The binder covers a patch of β-strands and neighbouring loops on a bacterial YCII-related domain-containing protein, where hydrophobic side chains lie among a few charged ones. Nothing here comes from a binding experiment: structures and outcomes alike are computed predictions.

Target sequence: MIKYLVLAMRTPAWSDAAIEPHRQWLAAVREAGQLDCTGRFPDGSGGAYVVLAENLDAARELVFTDPIHTSGASDLTIYEWEITG

Starting minibinder, 71 residues: MTRRERLIQEFREEEERLLREFRENGKPSAIRVEGFSLAFDSESVKSEENIMLMVSAAMKAALRQVDKEEQ

The binder's second strand and following loop form backbone hydrogen bonds with target T38 and R40, while its second helix lies across target L5, M9, A48, V50 and W81. Each round changes binder residues in the parent sequence, the best design so far.

## Round 1

In what direction, if any, do L38->I and M54->V move predicted binding? Downward. In the parent sequence, strand residue L38 rests on target G39 and F41, and helix residue M54 reaches target C37, T38, A48 and Y49. The variant has no reliable placement. Both new side chains branch close to the backbone and may fit these surfaces less well.

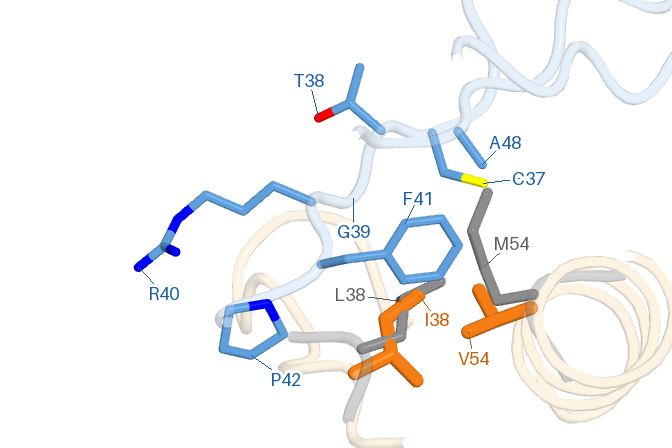
M54->V and L38->I near target C37, G39 and F41, with old side chains gray, new ones orange and target residues blue. Throughout, dashed lines are the polar contacts of just the one model drawn; the text counts only contacts that most of the models share.

## Round 2

Are S37->Y and A57->L likely to strengthen binding? No, they probably weaken it. Strand residue S37 only grazes target R40, F41 and P42, while helix residue A57 sits against target L5. Both changes add bulk, so crowding is plausible, though the new pose is too uncertain to show it.

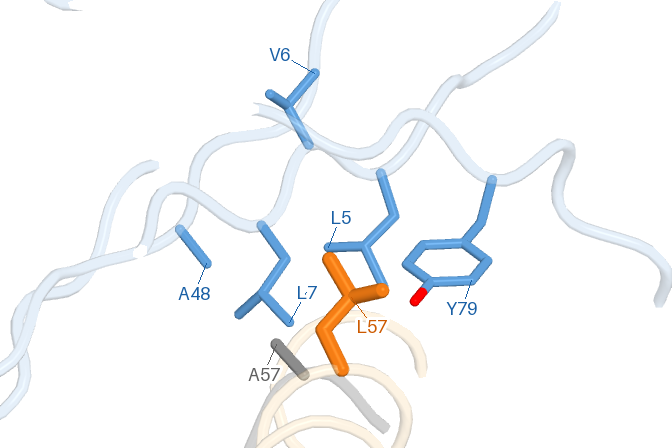
A57->L overlaid on the parent pose, near target L5, L7 and Y79.

## Round 3

Is any binding penalty expected from S47->T and M54->E? Yes, a penalty. Loop residue S47 has no steady partner, but binder M54 lies against target C37, T38, A48 and Y49. The variant cannot be placed with confidence, perhaps because glutamate must shed water to occupy this largely nonpolar spot.

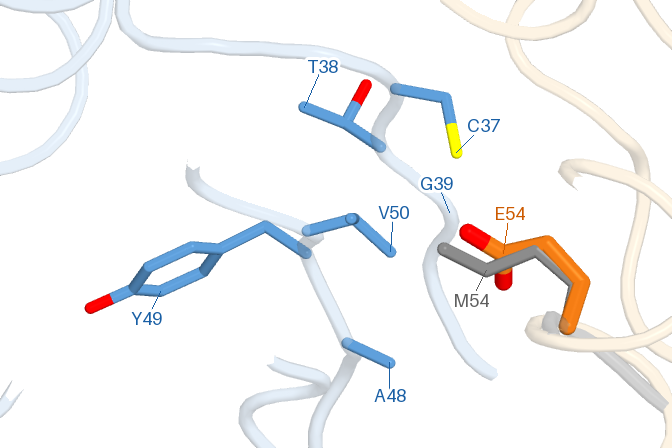
M54->E overlaid on the parent pose, near target C37, T38 and A48.

## Round 4

Should the variant with S37->I and A57->W be considered a downgrade? Yes, a predicted downgrade. Its contacts are uncertain. As in round 2, larger residues replace both the serine skimming target P42 and the alanine against target L5. Space may be limited at either site.

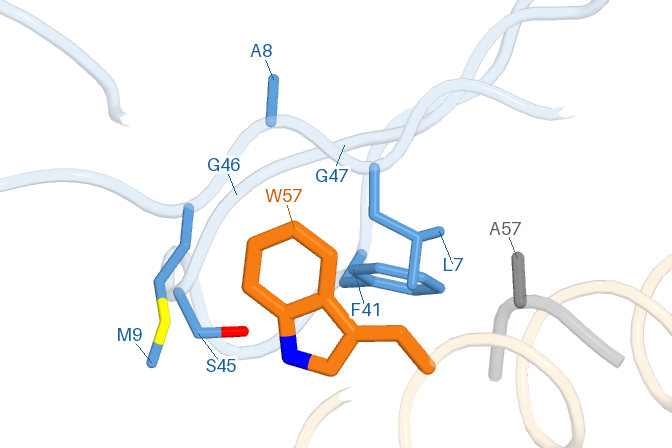
A57->W with target L7, M9 and F41.

## Round 5

Do A39->D and N50->D hurt or help predicted binding? They help greatly, and both enter the parent sequence. Strand residue D39 keeps the backbone hydrogen bond to target R40 and adds packing against target P42. Helix residue D50 trades a hydrogen bond to target D36 for a salt bridge with target K3, still touching target C37. Binder R64 also gains a hydrogen bond to target Y79.

These gains seem to outweigh placing D50 near the like charge of target D36, but neither change can take the credit alone.

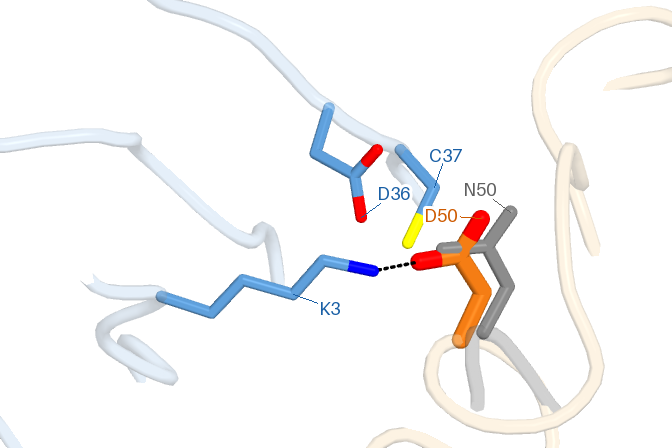
N50->D with target K3, D36 and C37.

## Round 6

Which way, if any, do F40->S and S44->N move modelled binding? Sharply downward. Strand residue F40 only brushes target T38 and G39, whereas loop residue S44 touches target C37 and hydrogen-bonds to the backbone of target T38. No dependable pose emerges. Asparagine may be too long for that bond, or losing the aromatic ring may unsettle the binder's fold.

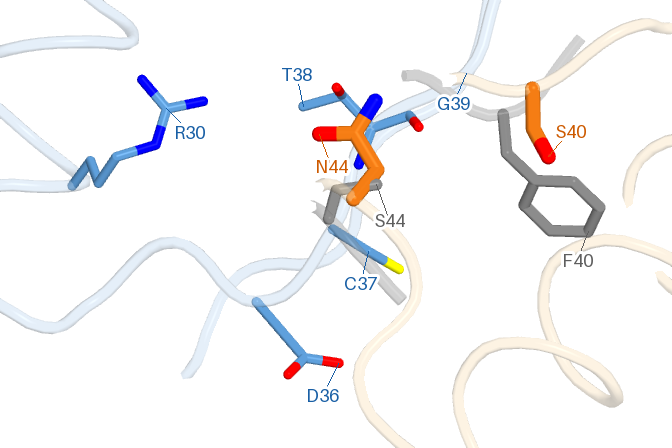
S44->N and F40->S overlaid on the parent pose, near target C37, T38 and G39.

## Round 7

Are E10->R and D39->A likely to strengthen binding? No, they probably weaken it. Position 10, in the binder's first helix, has no steady target contact before or after. Binder A39 keeps the backbone bond to target R40, but both it and binder S37 lose their packing against target P42. This suggests that the side chain at 39 matters too.

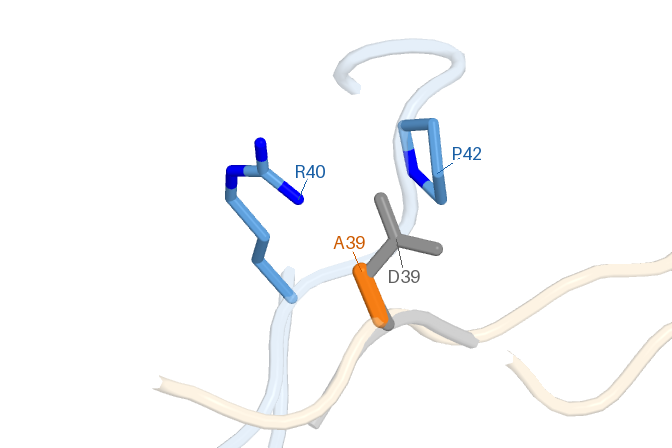
D39->A with target R40 and P42.

## Round 8

Any predicted penalty from S44->M and L53->W? Yes, a heavy one. Helix residue L53 nestles against target K3, V50 and W81, where tryptophan may be too large. Methionine also lacks the hydroxyl that binder S44 can offer the backbone of target T38. Either could explain why the variant finds no convincing position.

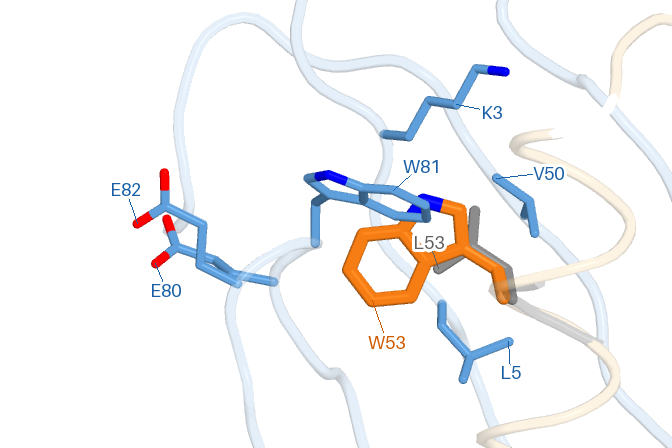
L53->W overlaid on the parent pose, near target K3, V50 and W81.

## Round 9

Is the variant with M52->K and L53->W a downgrade from the parent sequence? Yes, a large predicted downgrade. Binder M52 and L53 both lean on target W81, and the variant's placement is unreliable. With binder S44 intact this time, suspicion of the tryptophan grows, although the new charge at 52 may also cost something.

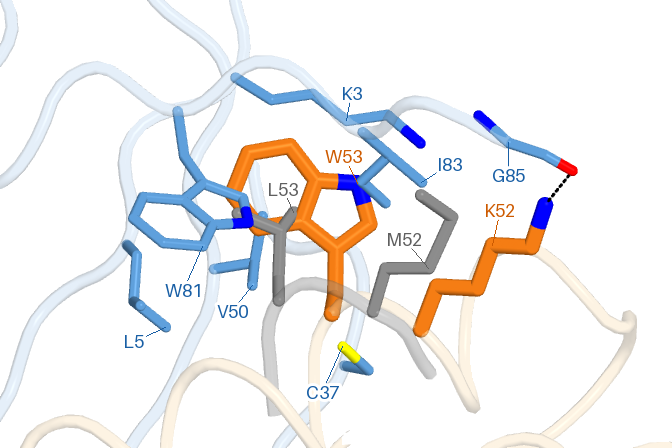
L53->W and M52->K with target V50, W81 and I83.

## Round 10

Do E10->R and V45->P hurt or help computed binding? They help a great deal, and both are carried forward. Binder R10 still has no steady partner, and loop position 45 goes from no lasting contact to a light touch on target C37. Elsewhere, binder D39 gains a salt bridge with target R40, while binder L38 loses contact with target G39.

The contacts at the changed positions hardly explain so large a gain. Proline restricts the backbone and may hold the loop in a suitable shape, but it is not tested alone.

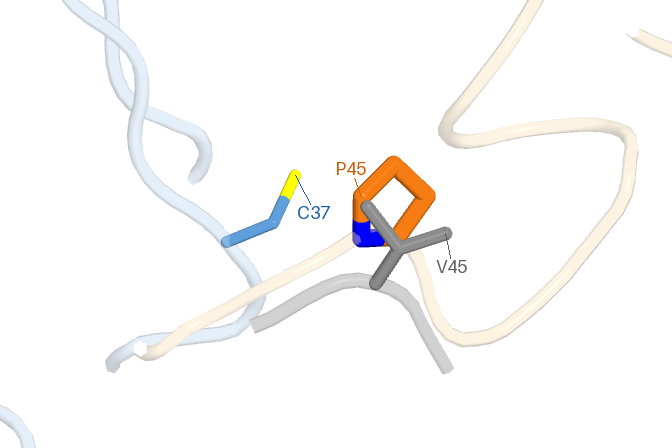
V45->P with target C37.

## Round 11

In what direction, if any, do V55->T and R64->M move predicted binding? Upward, and both join the parent sequence. Helix position 55 has no steady target contact in either form. Binder position 64 exchanges a hydrogen bond to target Y79 for packing against target L7, a nonpolar partner that plausibly suits methionine. Binder L38 regains target G39 and binder F40 settles against target C37, while the salt bridge from binder D39 to target R40 disappears.

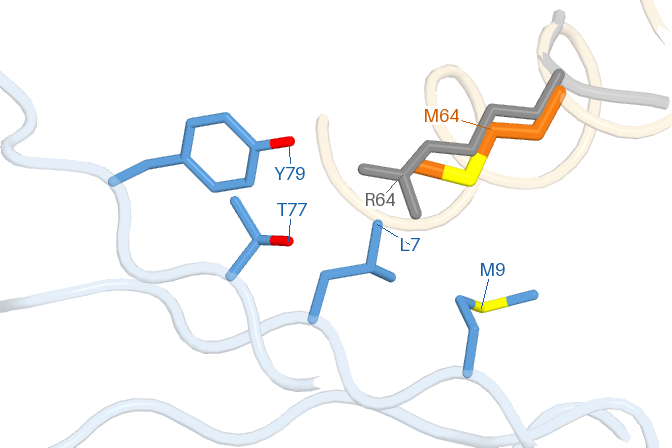
R64->M with target L7, M9 and Y79.

## Round 12

Are S44->K and L53->W likely to strengthen binding? No, they probably weaken it severely. A long lysine replaces the serine bonded to the backbone of target T38, and a bulky ring replaces the leucine beside target V50 and W81. The pose is unresolved, as in both earlier rounds with this tryptophan, which is consistent with crowding.

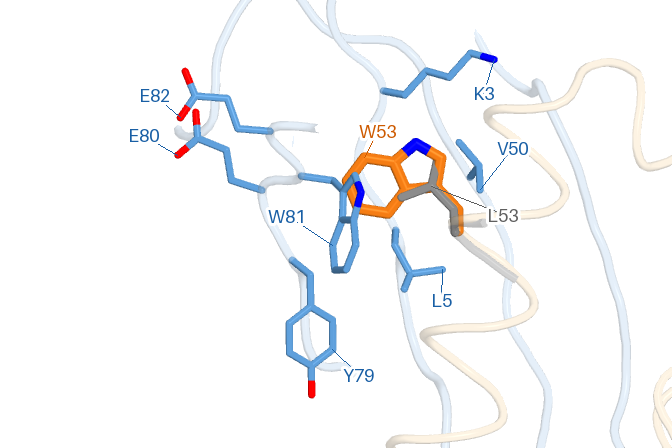
L53->W overlaid on the parent pose, near target V50, Y79 and W81.

## Round 13

Is any binding penalty expected from D39->G and M64->I? Yes, a large one. Binder G39 retains the backbone bond to target R40 but loses target P42, and binder I64 scarcely reaches target L7, where methionine packed. Glycine may also loosen the strand, while isoleucine generally suits a helix less well than methionine.

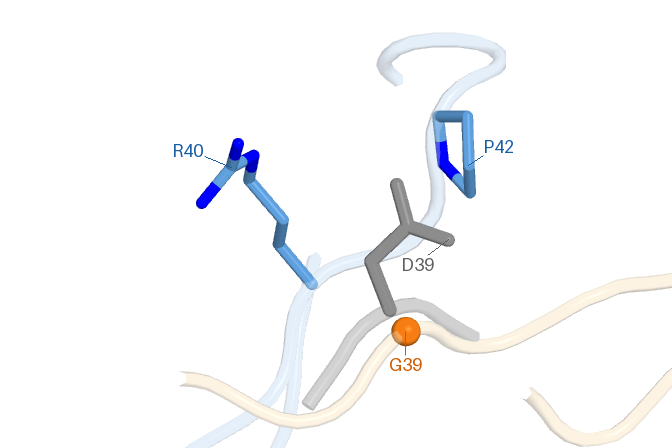
D39->G with target R40 and P42.

## Round 14

Should D39->V with D50->N count as a downgrade? No, it is predicted to be essentially a lateral move, and the parent sequence stays. Binder V39 keeps the backbone bond and packs against target R40 and P42. Binder N50 gives up the salt bridge to target K3 but replaces a like-charge approach to target D36 with a hydrogen bond.

Nearby, binder D41 gains a bond to the backbone of target T38, as binder S44 loses its hold on target C37 and T38, and binder S47 its bond to target K3. Gains and losses may cancel.

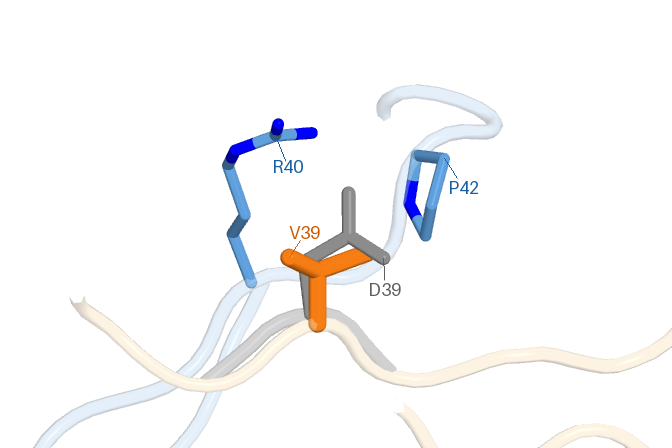
D39->V with target R40 and P42.

## Round 15

Do L53->A and A57->M hurt or help predicted binding? They hurt badly. No trustworthy pose remains. Alanine is probably too short to cover target K3, V50 and W81 as leucine does, while methionine may push the helix away from target L5.

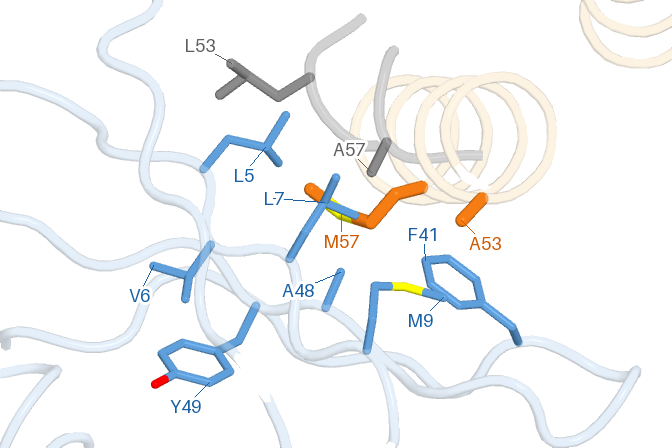
A57->M and L53->A with target L5, L7 and A48.

## Round 16

Which way, if any, do L38->A and D50->L move modelled binding? Steeply downward. Alanine removes most of the side chain covering target G39 and F41. Leucine cannot form the salt bridge to target K3 and brings a nonpolar group beside target D36. Either may contribute, but the variant's contacts cannot be read with confidence.

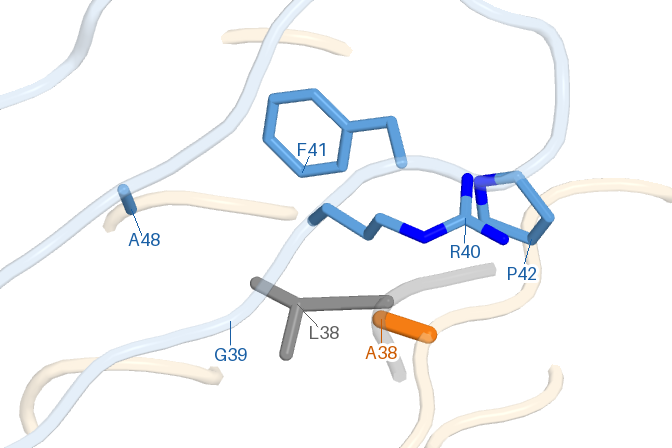
L38->A overlaid on the parent pose, near target G39 and F41.

## Round 17

Are D39->I and K60->T likely to strengthen binding? No, they probably weaken it greatly. Binder I39 keeps the backbone bond and packs against target R40 and P42, much as valine does in round 14. Helix position 60 leaves target Y79 for target L7. Losing lysine's long chain against the aromatic ring is therefore the likelier cause, though it is not isolated.

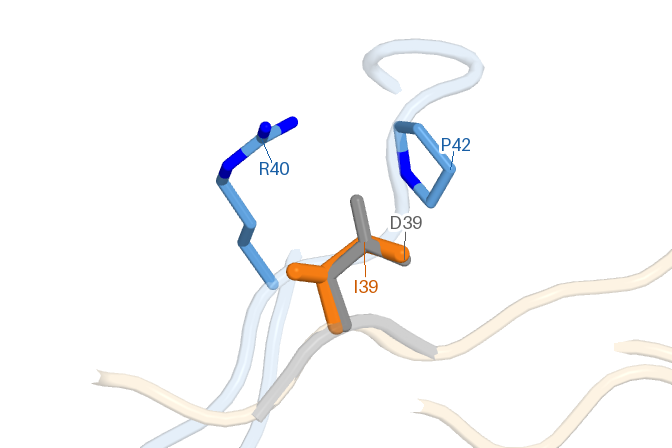
D39->I with target R40 and P42.

## What the target asks of a binder

The best design comes from round 11 and is predicted to be far better than the start, with a confidently modelled interface. It carries E10->R, A39->D, V45->P, N50->D, V55->T and R64->M.

Final sequence: MTRRERLIQRFREEEERLLREFRENGKPSAIRVEGFSLDFDSESPKSEEDIMLMTSAAMKAALMQVDKEEQ

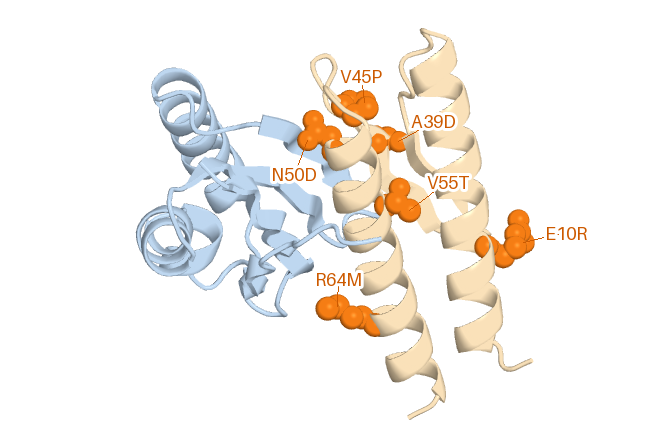
The final complex, with the target pale blue, the binder pale orange and side chains that differ from the start as orange spheres.

Because every round pairs two changes, preferences at single positions are inferences. The predictions favor a binder whose backbone pairs with target T38 and R40, with leucine at 38 against target F41 and a side chain at 39, such as aspartate or valine, that reaches target P42. In the binder's loop, they favor a small serine at 44 and proline at 45, the latter tested only alongside R10.

Along the binder's helix, they favor methionine at 54 against target C37 and A48, leucine at 53 against target V50 and W81, a small alanine at 57 over target L5, lysine at 60 on target Y79 and methionine at 64 on target L7. Binder position 50 fares best as a polar partner for target K3 or D36. The predictions argue against added bulk at binder positions 44, 53 and 57, a charge at 54, and trimming the side chains at 38, 39, 53 or 60.